Engineer: The target is a Regulator of ribonuclease activity B domain-containing protein from Alphaproteobacteria.

Target sequence: MSDLPFDPDRLAEELAADADVVRALRDNGDVPAIVRPVDAHFVGEPATIAQLEGEVEALGWTIVEVNLEEDGYVTLSLQREQTTTDEALRTLTEDALRIEAAYDVSYDGWGTVAESGEAG

Starting binder: SRVERTERELRELAAANDLRLEITRVPDGPRPFLVVRAERLDDDGTEAILVGVPPPGLLRRILHAVRRWVAAR

Computed backbone of the complex, before any changes:
Amino acid sequence: MSDLPFDPDRLAEELAADADVVRALRDNGDVPAIVRPVDAHFVGEPATIAQLEGEVEALGWTIVEVNLEEDGYVTLSLQREQTTTDEALRTLTEDALRIEAAYDVSYDGWGTVAESGEAG
Amino acid sequence: SRVERTERELRELAAANDLRLEITRVPDGPRPFLVVRAERLDDDGTEAILVGVPPPGLLRRILHAVRRWVAAR
């Protein structure tokens, strides 16, 4: 549910991790306003991930990949189209943490392609 | 780890698809991630730079599109 609470300490932690990824994007020529696919990853037990997997498209995500890890956990990799502006990334992180709290999964970060806008 | 698995899979994908990869791990900070610079060998200076821990399927789709703006939609 998009209105479920999330842990403020988790938000602070993830925003700090976001800053490192953003720095790498900007250093590689990323233009924040350009819409591009952004991936986000969630780890959990198989049954828990299967439940989330059934609902993510209604939450605005596309499923990219599901991986069974060596320790028996499952990684669900999702994608949506958005910018990398500070506002968009804060929303991404808040949405991810709401999922983490609602489905008892662990949010495992995000990534994207750097978009230079040059010659297009 | 997922970072290590992803790096291995990306190198296998590159070998299978005639791509040049430069992968940098960014281990400092709260969460390790990768900076992946990928070029098709037949593209003049066109490249994709991915930041994060990209799944191989996503990399392939992005690299397929790098040379062509109309990557098969």
């Amino acid at each position: 549910m998009s209105d479920l609470p999330f842990d403020p300490d988790r938000l602070a932690e993830e925003l700090a991790a976001d800053a490192d990824v953003v720095r790498a994007l900007r250093d590689n020529g990323d233009v924040p306003a350009i819409v591009r696919p952004v991936d986000a990853h969630f780890v959990g037990e198989p049954a828990t991930i299967a439940q989330l997997e059934g609902e993510v498209e209604a939450l605005g995500w596309t499923i990219v990949e599901v991986n069974l890890e060596e320790d028996g956990y499952v990684t669900l990799s999702l994608q949506r189209e958005q910018t990398t502006t500070d506002e968009a990334l804060r929303t991404l992180t808040e949405d991810a943490l709401r999922i983490e709290a609602a489905y008892d999964v662990s949010y495992d970060g995000w990534g994207t392609v750097a978009e230079s806008g040059e010659a297009g | 780890s997922r970072v290590e698995r992803t790096e291995r899979e990306l190198r296998e994908l590159a070998a299978a698809n005639d791509l040049r990869l430069e992968i940098t791990r960014v281990p400092d900070g709260p969460r390790p991630f990768l900076v992946v610079r990928a070029e098709r060998l037949d593209d003049d200076g066109t490249e994709a730079i991915l930041v994060g821990v990209p799944p191989p399927g996503l990399l392939r789709r992005i690299l397929h599109a790098v040379r062509r703006w109309v990557a098969a939609r």

Analyst: All structures and binding outcomes here are computed predictions, and none has been measured.

Engineer: The first candidate is E47L+V51T, both on the binder's third strand. E47 has no steady contact, while V51 packs against target helix residues V21, A24 and L25 and forms a backbone hydrogen bond with T112. Is the pair harmful or helpful?

Analyst: Very harmful, by prediction. The binder shifts, L47 meets target V113, and T51 only grazes W110 and G111. Losing the valine's packing and strand pairing may be responsible.

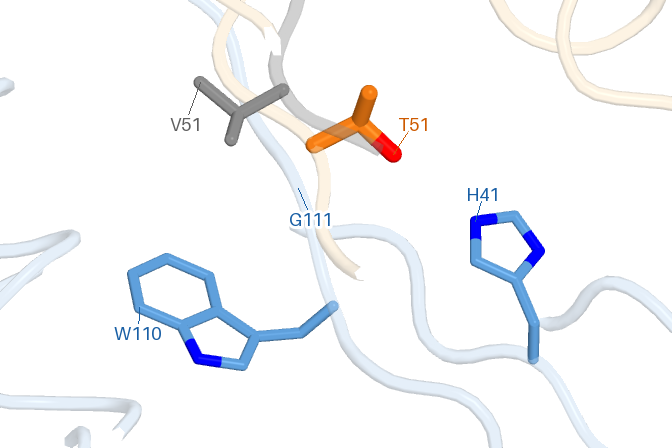
V51T near target H41, W110 and G111, with the old binder overlaid on the new pose; old side chains are gray, new ones orange and target residues blue. Throughout, dashed lines are the polar contacts of just the one model drawn; the description keeps to bonds found in a majority of the models.

Engineer: Next is R31N+I49E. Loop residue R31 forms salt bridges with target E14 and D108; strand residue I49 packs on N28 and pairs with A114's backbone. Does binding stay intact?

Analyst: No, predicted binding is badly impaired, and no reliable pose emerges. Removing a positive charge and adding a negative one probably suits this acidic target poorly.

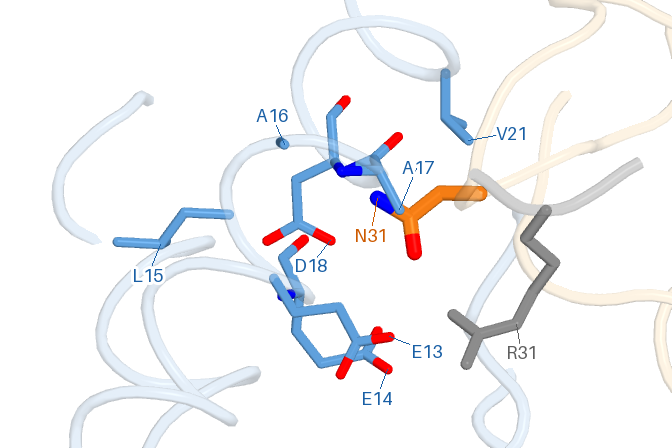
R31N overlaid on the earlier pose, near target E13, E14, A17 and V21.

Engineer: Should V51T alone, at that contact with target V21, A24 and L25, be avoided?

Analyst: Yes, predicted binding drops sharply. T51 keeps the backbone bond to T112, but of those three it touches only L25, and the pose moves. Threonine is about valine's size, so its hydroxyl is probably unwelcome on this nonpolar patch.

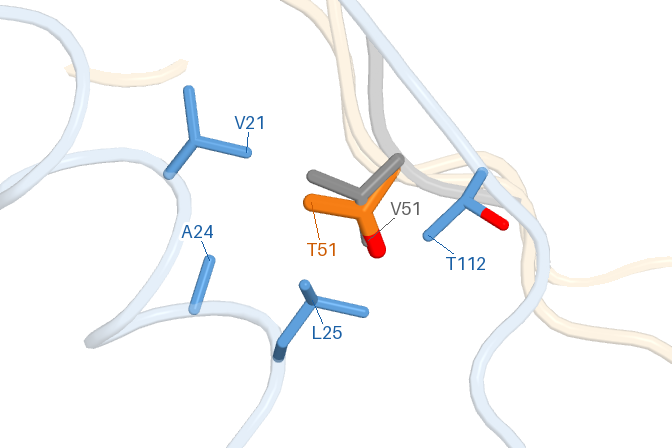
V51T beside target V21, A24, L25 and T112.

Engineer: I49E+V51P changes the residues paired with target A114 and T112. Does it weaken binding?

Analyst: Yes, greatly in the prediction, which finds no convincing pose. Proline lacks the backbone NH used in strand pairing, and glutamate puts charge where isoleucine packed. Either could be responsible.

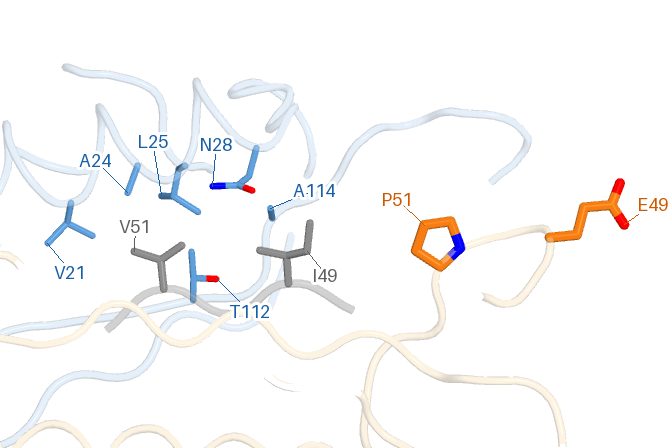
I49E+V51P overlaid on the earlier pose, near target V21, A24, L25, N28, T112 and A114.

Engineer: On the same strand, L50 brushes target T112 and V113, and P54 has no steady contact. With L50V+P54Y, would binding suffer?

Analyst: No, predicted binding improves, making this the running best. V50 only grazes V113, but Y54 packs on target D39, G111 and T112 and hydrogen-bonds to D39. The strand slides by two residues: V51 now pairs with A114, and V53 takes over T112 and the nonpolar patch. Tyrosine's added contacts plausibly help, though neither substitution appears alone.

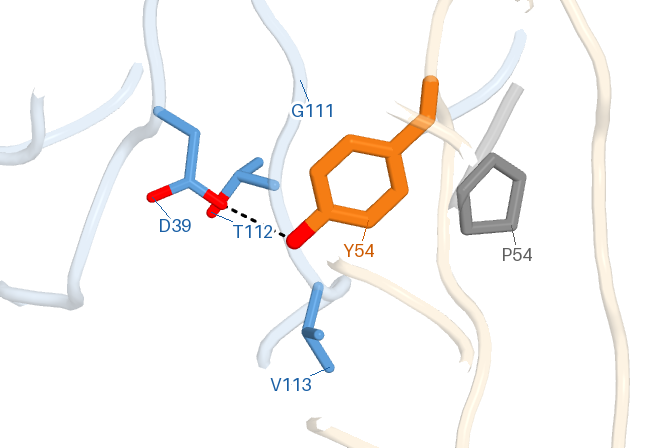
P54Y near target D39, G111, T112 and V113, with the old binder overlaid on the new pose.

Engineer: On that design, second-strand V35 lightly touches target A24 and N28, and loop residue P55 rests on W110. Is V35Y+P55H harmful or helpful?

Analyst: The prediction is strongly harmful. Y35 packs on A24 and H55 hydrogen-bonds to target D108, but the binder shifts and R31 loses contacts with Y107 through G109. The larger side chains may push it out of place.

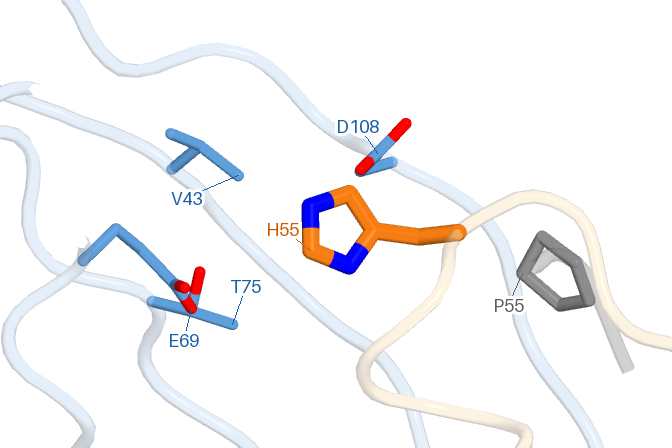
P55H near target V43, E69, T75 and D108, with the old binder overlaid on the new pose.

Engineer: Does V35S+P55V, at those same contacts, leave binding intact?

Analyst: No, modelled binding is much worse. S35 stays a marginal contact, V55 sits on target D108 and G109 instead of W110, and binder F33 loses A24. Proline's stiffness and its fit against tryptophan may both matter.

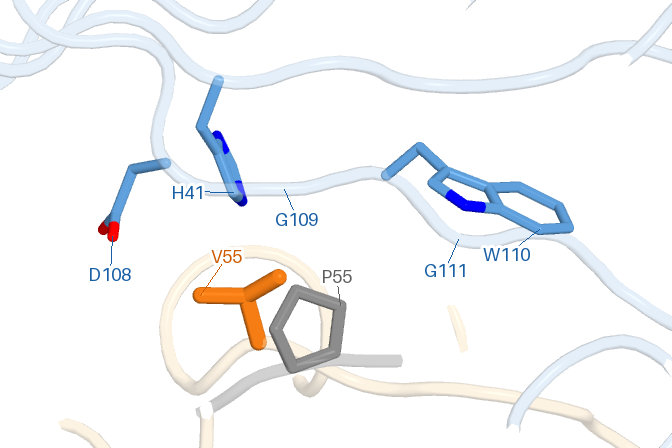
P55V beside target H41, D108, G109, W110 and G111.

Engineer: Binder E47 still has no steady contact. Should E47N be avoided?

Analyst: Yes, predicted binding falls steeply. N47 skims target V113 and A114, while the pose shifts, R31 loses Y107 and G109, and V51 loses N28. The local contacts don't explain that movement.

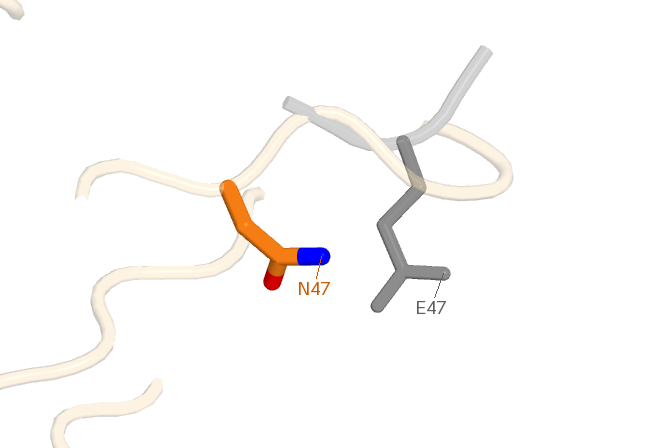
E47N with the old binder overlaid on the new pose and no target residue close enough to draw.

Engineer: Y54 lies on target D39, G111 and T112. R61, in the binder's second helix, packs on V64 and forms salt bridges with D39 and E65. Does Y54A+R61W weaken binding?

Analyst: Yes, severely in the model. A54 hardly reaches W110 and G111, and W61 only brushes D39, V64 and S77. Target D39 loses two polar partners together, a likely cost.

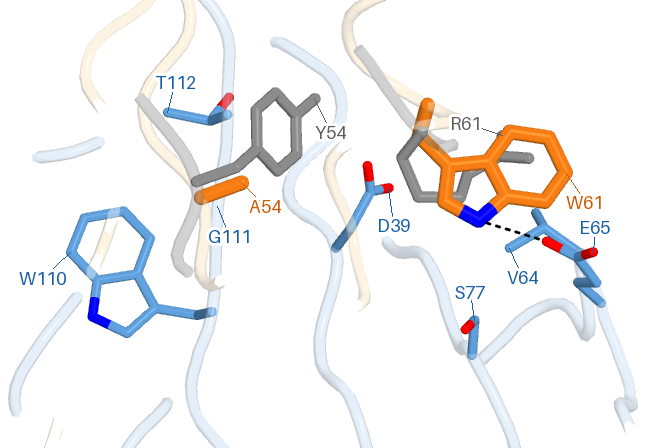
Y54A+R61W near target D39, V64, E65, S77, W110, G111 and T112.

Engineer: V53F+R61E changes the valine on target V21, A24 and L25, plus that same arginine. Would binding suffer?

Analyst: Yes, it is expected to suffer heavily. F53 still covers the patch but loses the backbone bond to T112. E61 hydrogen-bonds to target S77, yet sits near the negative D39. Crowding, repulsion or both could explain it.

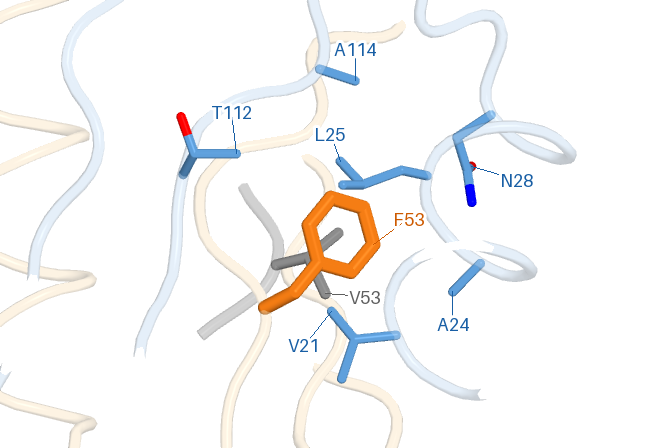
V53F beside target V21, A24, L25, N28, T112 and A114.

Engineer: Neither loop residue P27 nor second-helix W69 steadily touches the target. Is P27D+W69F harmful or helpful?

Analyst: Helpful, by prediction, and it becomes the running best. Neither new residue makes steady contact, and R31 loses its hydrogen bond to target Y107's backbone, so contacts don't account for the gain.

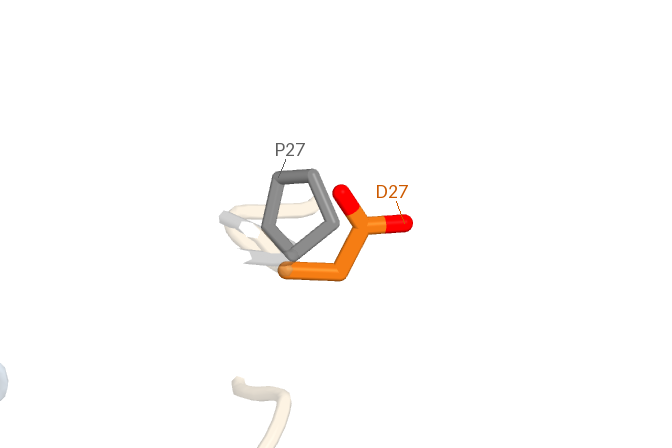
P27D, with no target residue close enough to draw.

Engineer: R31 still bridges to target E14 and D108, and loop residue G57 grazes H41. Does R31I+G57Y leave binding intact?

Analyst: No, computed binding drops a long way. Y57 packs on H41 and D108 and hydrogen-bonds to D108's backbone, but I31 only packs on A17, and binder L58 loses A40. The missing salt bridges may outweigh the additions, though replacing glycine could also strain the loop.

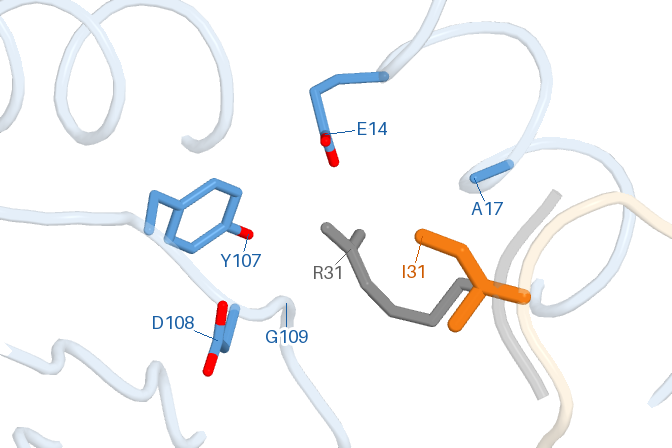
R31I near target E14, A17, Y107, D108 and G109.

Engineer: E7, in the binder's first helix, has no steady target contact. Should E7I be avoided?

Analyst: No, it boosts predicted binding and joins the running best. I7 makes no steady contact either, and Y54 loses its hydrogen bond to target D39. Shedding negative charge might help against an acidic target, but the contacts offer no explanation.

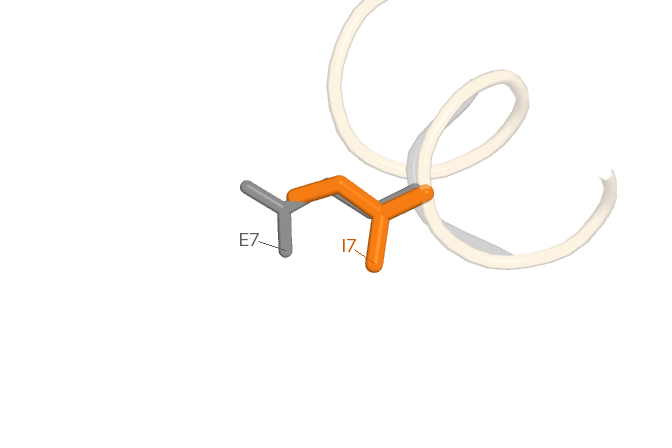
E7I, with no target residue close enough to draw.

Engineer: Loop residue P30 packs on target A16 and A17, while second-strand D42 has no steady contact. Does P30A+D42E weaken binding?

Analyst: No, predicted binding looks about the same, and the running best stays. A30 keeps A17, and E42 retains the charge without engaging the target. The A16 contact seems dispensable.

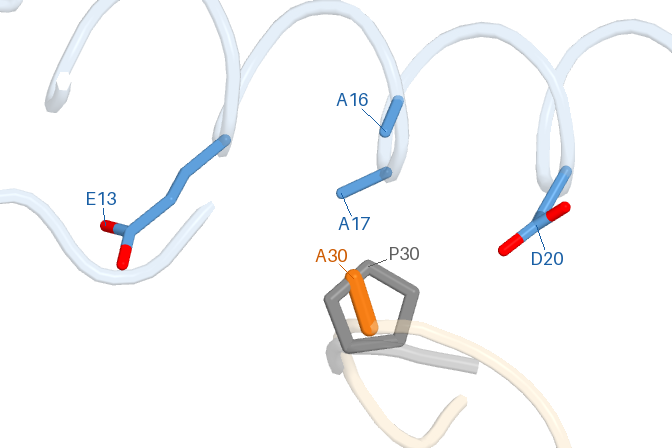
P30A beside target E13, A16, A17 and D20.

Engineer: V53 covers target V21, A24 and L25 and pairs with T112. If V53A were made, would binding suffer?

Analyst: Yes, a large loss is predicted. A53 merely brushes target W110, with both the packing and the backbone bond gone. Alanine is probably too small to anchor the strand there.

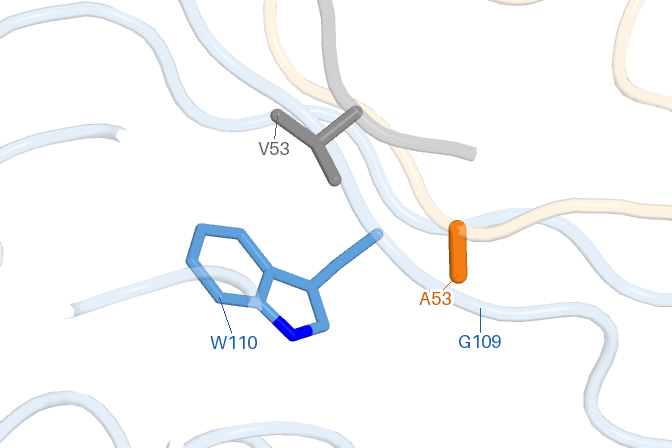
V53A near target G109 and W110, with the old binder overlaid on the new pose.

Engineer: Loop residue G29 lightly touches target D20, and P55 rests on W110. Is G29K+P55V harmful or helpful?

Analyst: Markedly harmful in the model. K29 gains a salt bridge with D20, but V55 trades W110 for G109, binder P30 loses A16 and A17, and L58 loses D39. Every replacement of P55 gives up W110, suggesting that contact matters, though each comes with another substitution.

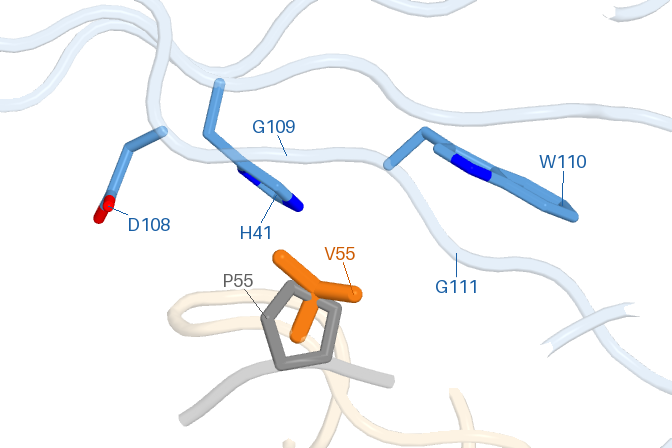
P55V near target H41, D108, G109, W110 and G111.

Engineer: Which design is best overall?

Analyst: The one carrying E7I+P27D+L50V+P54Y+W69F, which has a confidently modelled interface and far better predicted binding than the start.

Final binder: SRVERTIRELRELAAANDLRLEITRVDDGPRPFLVVRAERLDDDGTEAIVVGVYPPGLLRRILHAVRRFVAAR

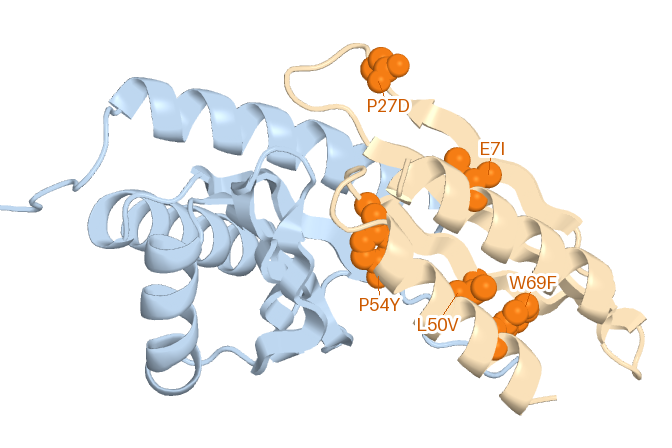
The final complex, with the target pale blue, the binder pale orange and side chains that differ from the start as orange spheres.

Engineer: What does this target want from a binder?

Analyst: The predictions favor a strand that pairs with the target's backbone, through binder V51 at A114 and V53 at T112. Target V21, A24 and L25 suit a medium nonpolar side chain such as valine, with binder F33 packing alongside. Threonine or alanine in place of that valine does much worse.

They also favor tyrosine at binder 54 against target D39, G111 and T112, with P55 and L58 on W110. Binder arginines meet the acidic residues: R31 at E14 and D108, R61 at D39, and R2 at E69. Support for these positions comes from paired substitutions or modelled contacts, so their individual worth is less certain.

The predictions argue against proline at the strand's backbone-bonded positions, acidic side chains near target D39, and giving up established contacts for new ones. Positions without steady contacts also need care, since E7I improves predicted binding while E47N sharply reduces it.